The site on this DUF86 domain-containing protein from Blastochloris sulfoviridis posed a mixed chemical problem. Its helices and loops placed aromatic and aliphatic side chains beside charged ones, so a binder had to cover nonpolar surface without stranding polar groups. All structures and binding effects described here were computed, and none was measured experimentally.

Target sequence: MSSSCRSTSPGWHASSNGTPSMPTDRPAVRFQDIIEAIDSIRAYVGDMEPADLVEHTLVLDGVAYCLLRISEAAMKLGPAADTLAPGQPWPQIRTVGNWLRHRYDGVDIEIVRRIVWHDLDGLRAACARALETLGEQG

Starting minibinder sequence: EIEEKLKRSGLSSELIRQLKRIWAAVKIFLKNIKSKIKDEDDFSSRATKLLRLLAKEAFKLYDKVSDPEEKKDIAEVYKVMREEYLKEAAA

A model of the two together, with the target as the first chain:
Amino acid sequence: MSSSCRSTSPGWHASSNGTPSMPTDRPAVRFQDIIEAIDSIRAYVGDMEPADLVEHTLVLDGVAYCLLRISEAAMKLGPAADTLAPGQPWPQIRTVGNWLRHRYDGVDIEIVRRIVWHDLDGLRAACARALETLGEQG
Amino acid sequence: EIEEKLKRSGLSSELIRQLKRIWAAVKIFLKNIKSKIKDEDDFSSRATKLLRLLAKEAFKLYDKVSDPEEKKDIAEVYKVMREEYLKEAAA
Repeated sequence: MSSSCRSTSPGWHASSNGTPSMPTDRPAVRFQDIIEAIDSIRAYVGDMEPADLVEHTLVLDGVAYCLLRISEAAMKLGPAADTLAPGQPWPQIRTVGNWLRHRYDGVDIEIVRRIVWHDLDGLRAACARALETLGEQG
Repeated sequence: EIEEKLKRSGLSSELIRQLKRIWAAVKIFLKNIKSKIKDEDDFSSRATKLLRLLAKEAFKLYDKVSDPEEKKDIAEVYKVMREEYLKEAAA
């Protein structure tokens, strides 16, 4: 239902390219971290309508924390993310934390809404496929 | 104001104690950041990260409570904590 087939808004694409960091020795752990953060976001937003997010300050702040966790895991993956889980906007995912640091002085809630309701399913699927590939090699 | 909000809530004594402990720790960390960090951009970044940690800890309590009224009360207490946090950070 909430697929990413219409990614016309500034979700993951809101920021400049992220600078690649050194690859992690344990990419499976980083992909699992992303999946866990996505599952936390899903649990916390529950059946909430996208328009209601602004009324739920605790949920919004908790979601922002989870998005920062996703960004950090993507930074630790570096180029391995692009190789192992192609088709996701990894440069933008790595830099999402930069604009989230200004949350209480002007973060655009529309960006958070777009990511949460339109972009997470595709990211989760890509990470799950990457884990399958890594498990087949192990 | 946090004490008053907690007193008016329908939260159990255990949840009130946990929220008080989280808030007390966050206030100590904020005080330390205010005393040690002079650059405004560095302060803002650290203070925002600490606020998100407060949200994370409150979220743990929110998530494990199944009663919708208790969830609502935790969210309202967090809202007051957030307001007081921002006032103290700006001071």

The starting design, which had no reliable bound pose, was the first incumbent, or best design so far. Each candidate was built on the incumbent and compared with it. Residues belong to the binder unless assigned to the target.

## Candidate 1

Ala55Glu/Ile74Leu looked like a step backward in predicted binding. It added a charge to helix 3 and reshaped a nonpolar side chain in helix 4. Neither design docked convincingly, so contacts could not explain the decline.

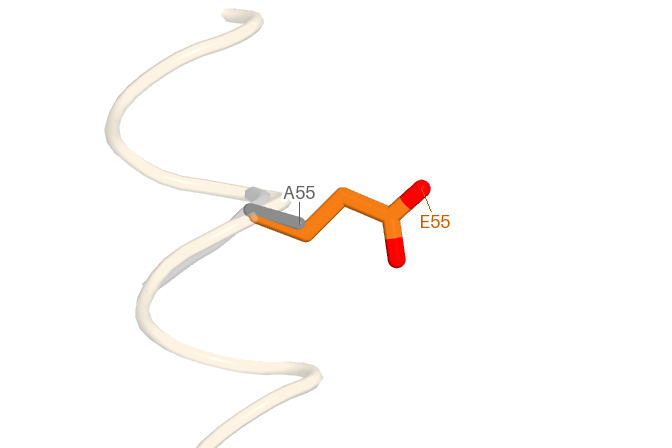
Ala55Glu with the old binder overlaid on the new pose, old side chain gray and new orange; target residues, blue elsewhere, are too distant to appear. The close-ups each come from a single predicted structure, whose polar contacts are dashed; the text goes by what most predictions agree on, which may be fewer bonds.

## Candidate 2

After Ser45Ala/Tyr78Ser, predicted binding deteriorated. Helix 3 lost a hydroxyl and helix 4 an aromatic ring, but the pose remained too uncertain to interpret.

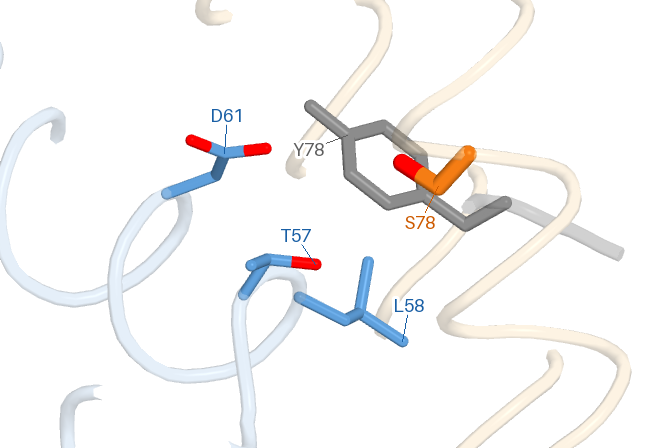
Tyr78Ser with target Thr57, Leu58 and Asp61.

## Candidate 3

For Phe59Tyr/Tyr78Arg, predicted affinity was down. An added hydroxyl in helix 3 and a positive charge in helix 4 left the binding mode unresolved, and the starting design was kept.

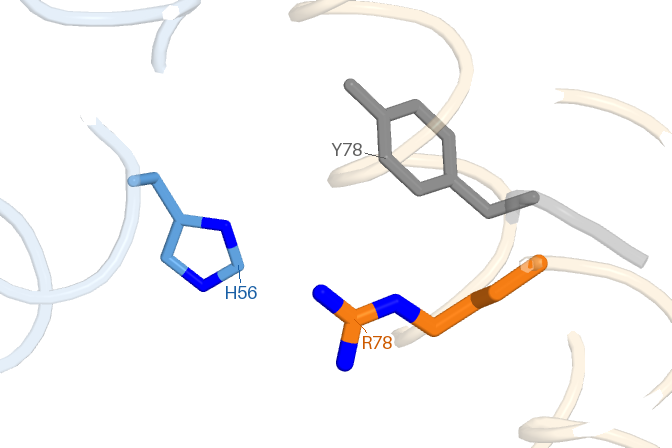
Tyr78Arg with target His56, the old binder overlaid on the new pose.

## Candidate 4

In the Arg52Tyr/Leu53Lys variant, the modelled interaction was greatly strengthened, and a well-defined pose emerged. Tyr52, in helix 3, lay against target Ala64, Tyr65 and Leu100 and hydrogen-bonded to the backbone of target Leu100. A ring with a polar tip plausibly suited this largely nonpolar patch better than arginine. Lys53 made no consistent contact, although its contribution was not isolated. Both substitutions were carried forward.

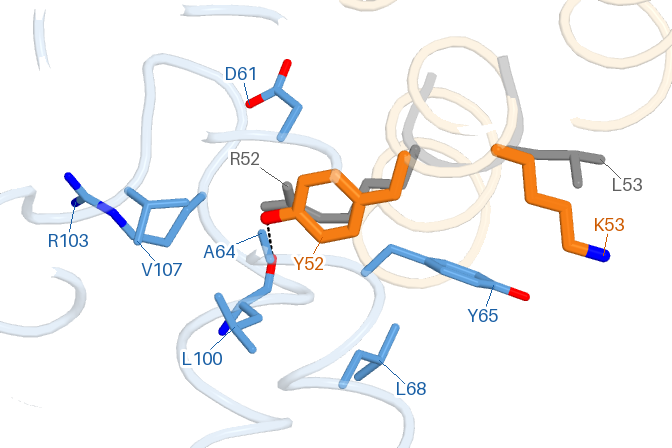
Arg52Tyr/Leu53Lys with target residues including Ala64, Tyr65 and Leu100.

## Candidate 5

Ala47Lys/Ala55Gly looked like a wash in the predictions and was not adopted. In helix 3, position 47 lost contact with target Tyr104, while Gly55 only grazed target Leu58 and Asp61, the latter previously met by alanine. Packing of Ser44 against target Tyr104 and Arg82 against target Asp61 also lapsed, suggesting that these contacts were dispensable.

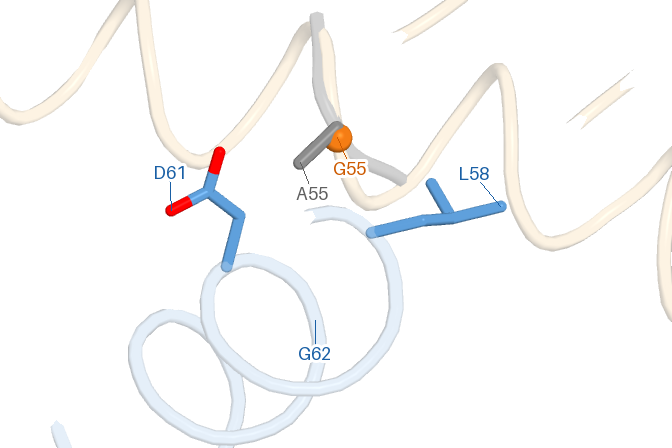
Ala55Gly with target Leu58, Asp61 and Gly62.

## Candidate 6

Predicted binding after Phe43Tyr/Lys49Asn remained comparable, and the incumbent stayed. Position 43 lost a marginal contact with target Tyr104. Lys49, also in helix 3, had touched target Leu68 and formed a salt bridge with target Glu72, but sat near the like charge of target Arg101. Asparagine gave up both attraction and repulsion, which may have cancelled, and only brushed target Leu68. Tyr52 also lost its packing with target Leu100.

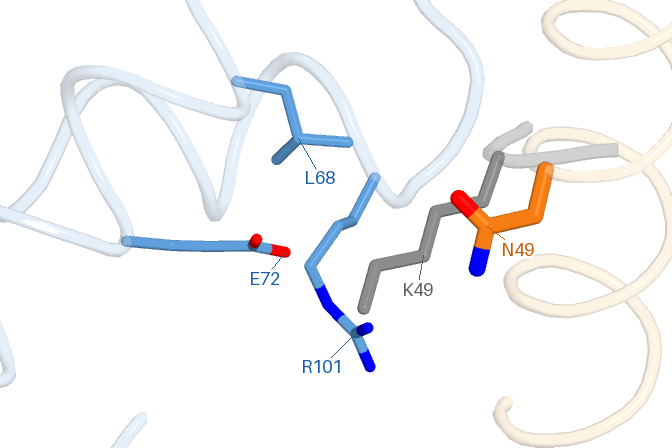
Lys49Asn with target Leu68, Glu72 and Arg101.

## Candidate 7

For Asp41Leu/Ala75Trp, predicted affinity fell sharply and the defined pose was lost. Asp41, in helix 3, had contacted target His102, and Ala75, in helix 4, had just reached target Leu58. Tryptophan may have crowded the interface, though the loss of aspartate could also have mattered.

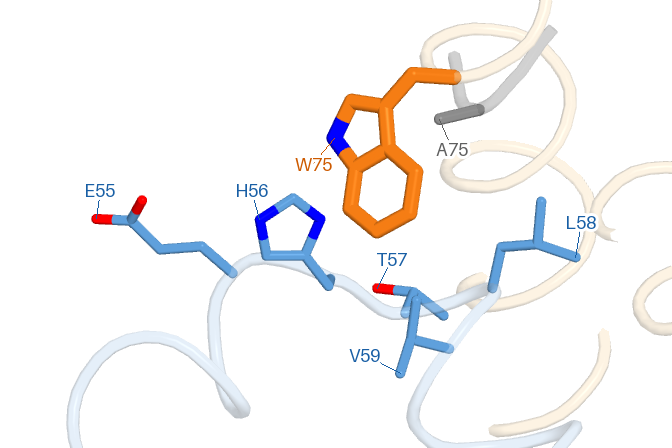
Ala75Trp overlaid on the earlier pose, with target Glu55 through Val59.

## Candidate 8

In the Phe43Pro/Tyr78Leu variant, the modelled interaction was severely weakened, leaving no credible pose. Tyr78 had rested against target Thr57, Leu58 and Asp61 and hydrogen-bonded to that aspartate. Leucine offered neither ring nor hydroxyl. Phe43 had made little contact, but proline could have disturbed helix 3.

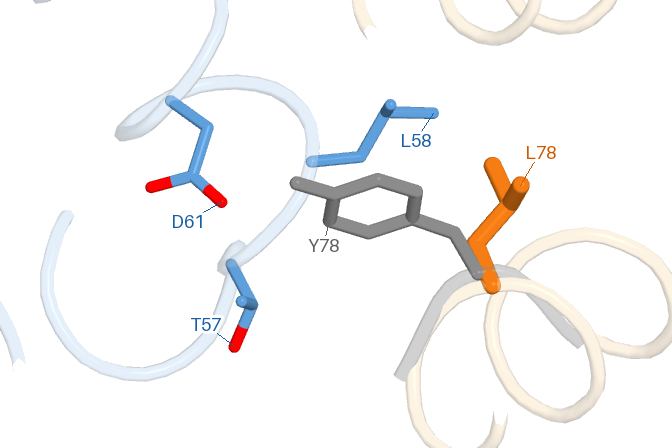
Tyr78Leu overlaid on the earlier pose, with target Thr57, Leu58 and Asp61.

## Candidate 9

Phe59Arg/Tyr78Asn looked like a large step backward in predicted binding. Phe59 had nestled against target Tyr44 and Leu58, a nonpolar setting probably ill suited to a charge, and asparagine was likely too short to replace Tyr78. Without these rings, the binder no longer docked reliably.

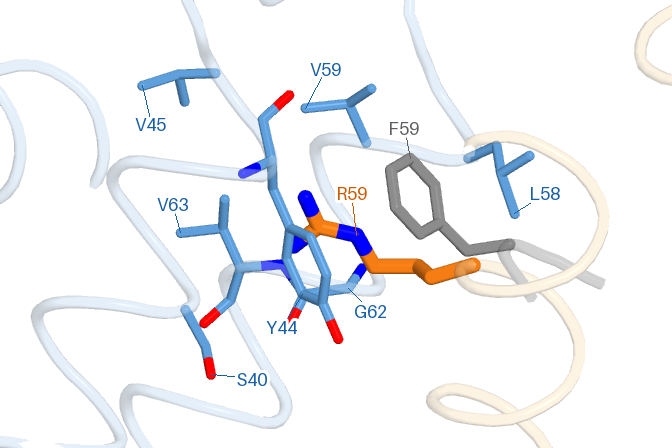
Phe59Arg overlaid on the earlier pose, with target residues including Tyr44 and Leu58.

## Candidate 10

After Tyr78Met/Arg82Asn, predicted binding deteriorated greatly and the pose became uncertain. Arg82 had contacted target Thr57 and formed a salt bridge with target Asp61. The substitutions thus removed both of the polar links from helix 4 to that carboxylate, a plausible cause of the loss.

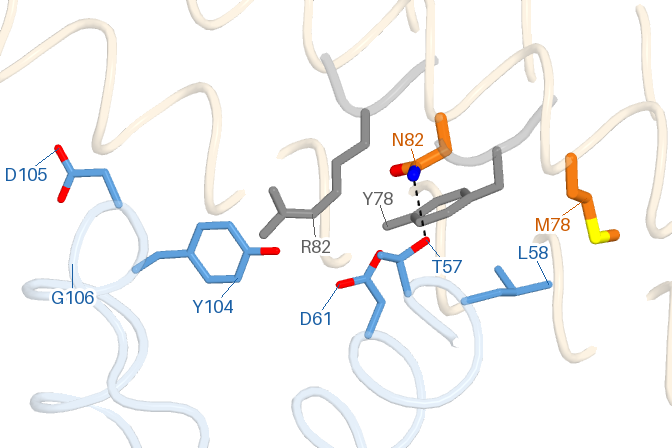
Tyr78Met/Arg82Asn with target residues including Thr57, Leu58 and Asp61.

## Candidate 11

For Lys49Ala/Lys56Ala, predicted affinity rose sharply, and this candidate became the incumbent. Ala49 lightly touched target Tyr65 and Leu68, shedding both the salt bridge to target Glu72 and the repulsion from target Arg101. Ala56 preserved the lysine's contact with target Tyr65.

Elsewhere, Tyr52 gained contact with target Asp61, Lys53 reached target Tyr65, and Tyr62 hydrogen-bonded to target His56. Ser44 and Arg82 lost packing with target Tyr104 and Asp61, respectively. Shorter side chains may have let helix 3 settle more closely. Charge relief at position 49 seemed an incomplete explanation, since the Asn49 candidate had brought no gain.

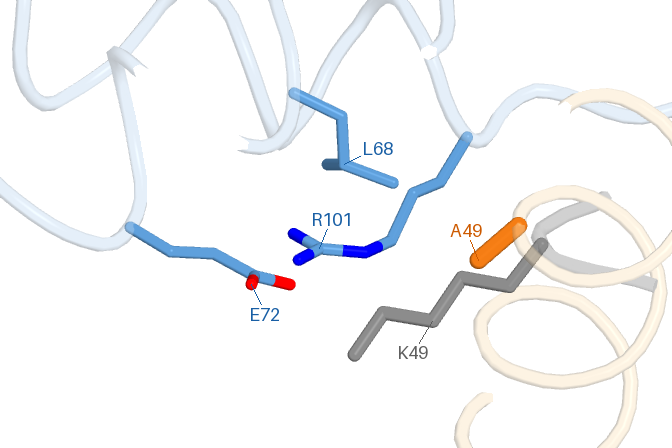
Lys49Ala with target Leu68, Glu72 and Arg101.

## Candidate 12

In the Ala55Ile/Ile74Pro variant, the modelled interaction was greatly weakened and no dependable pose remained. Ala55 had sat against target Asp61, possibly with little room for a branched side chain. Ile74 had only skimmed target Leu58, but proline could have distorted helix 4.

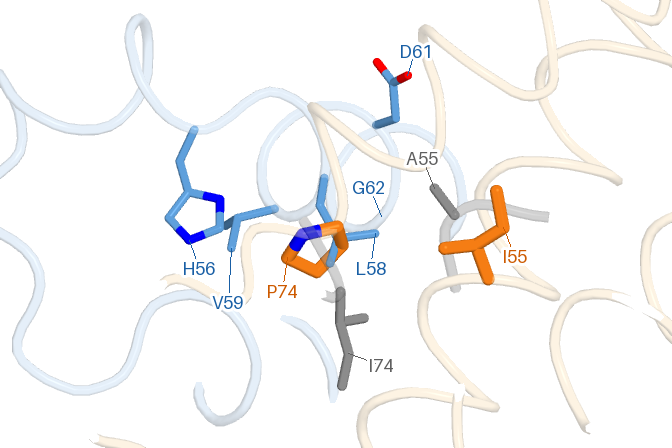
Ala55Ile/Ile74Pro overlaid on the earlier pose, with target residues including Leu58 and Asp61.

## Candidate 13

Tyr52Phe/Phe59Tyr looked like a step backward in predicted binding. Phe52 kept most ring contacts, exchanging target Val107 for Leu68, but lost the hydrogen bond to the backbone of target Leu100. Tyr59 stayed against target Tyr44 and Leu58 and gained a hydrogen bond to the backbone of target Ala43. Either the Tyr52 hydroxyl was worth more, or burying a hydroxyl at position 59 carried its own cost.

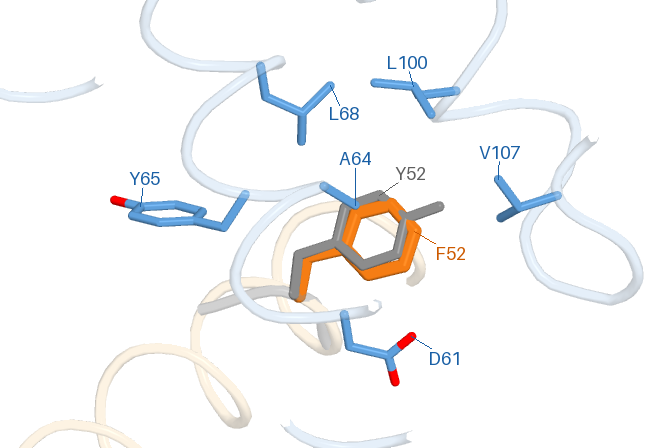
Tyr52Phe with target residues including Ala64, Tyr65, Leu68 and Leu100.

## Candidate 14

Predicted binding deteriorated after Ala56Gly/Tyr78Phe. Phe78 retained the ring contacts but could not hydrogen-bond to target Asp61. Gly56 had only faint contact with target Tyr44, Gly62 and Tyr65, and Tyr62 disengaged from target His56. The missing hydroxyl, the missing methyl group or a more flexible helix could each have contributed.

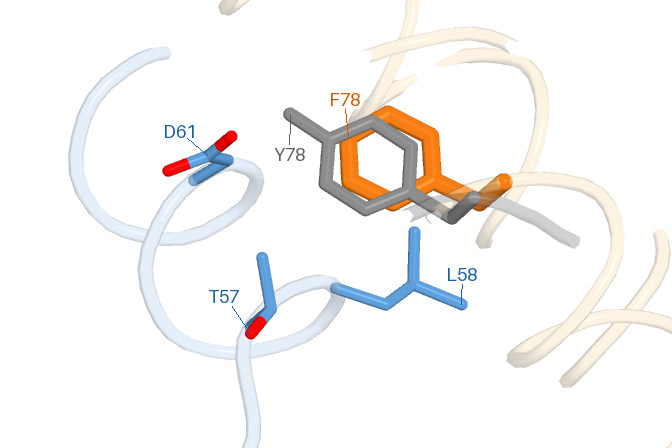
Tyr78Phe with target Thr57, Leu58 and Asp61.

## Candidate 15

For Ser44Asp/Lys53Asn, predicted affinity was down. In helix 3, position 44 still grazed target Arg101 and position 53 still met target Tyr65. These unchanged contacts did not explain the decline.

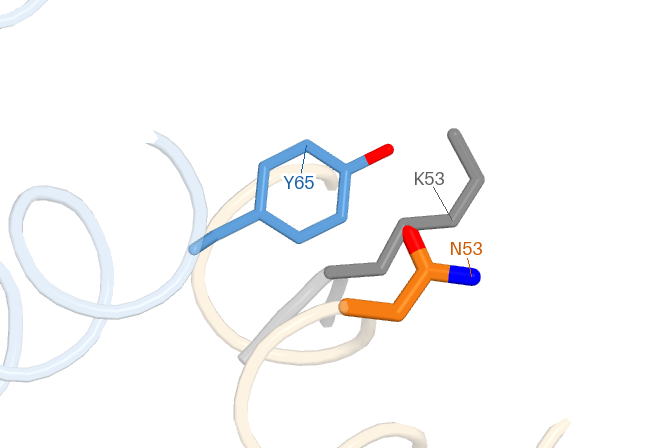
Lys53Asn with target Tyr65.

## Candidate 16

In the Lys79Ser/Leu86Pro variant, the modelled interaction was severely weakened and the pose was no longer trustworthy. Lys79 had leaned on target Thr57, which serine might not reach. Leu86 had no persistent target contact, so any harm from proline probably came through disruption of helix 4.

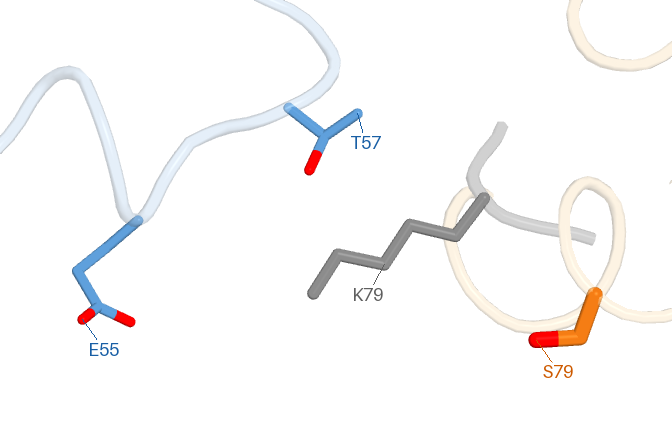
Lys79Ser overlaid on the earlier pose, with target Glu55 and Thr57.

## The best design and the target's preferences

Candidate 11 was the best overall, carrying Lys49Ala/Arg52Tyr/Leu53Lys/Lys56Ala. It had a well-defined interface and was predicted to bind far better than the starting design.

Final sequence: EIEEKLKRSGLSSELIRQLKRIWAAVKIFLKNIKSKIKDEDDFSSRATALLYKLAAEAFKLYDKVSDPEEKKDIAEVYKVMREEYLKEAAA

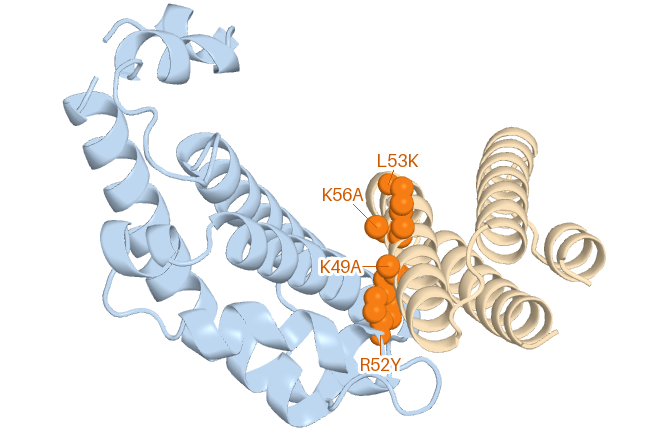
The final complex, with the target pale blue, the binder pale orange and side chains differing from the start as orange spheres.

Because substitutions came in pairs, preferences at single positions remained inferences. On helix 3, the predictions favored tyrosine at 52, covering target Ala64, Tyr65 and Leu100 while bonding to the backbone, and phenylalanine at 59 against target Ala43, Tyr44 and Leu58. They favored alanine at 49 and 56, a small residue at 55, and lysine at 53 beside target Tyr65. At the edges, Tyr62 hydrogen-bonded to target His56, and Ser45 and Thr48 met target Arg101.

On helix 4, the predictions favored Tyr78 and Arg82 as hydrogen-bond and salt-bridge partners for target Asp61, with Lys79 against target Thr57. Every candidate that replaced Tyr78 fared worse. The predictions also argued against prolines in these helices, bulky residues at 55 or 75, a charge at 59, and removal of the hydroxyl at 52 or 78.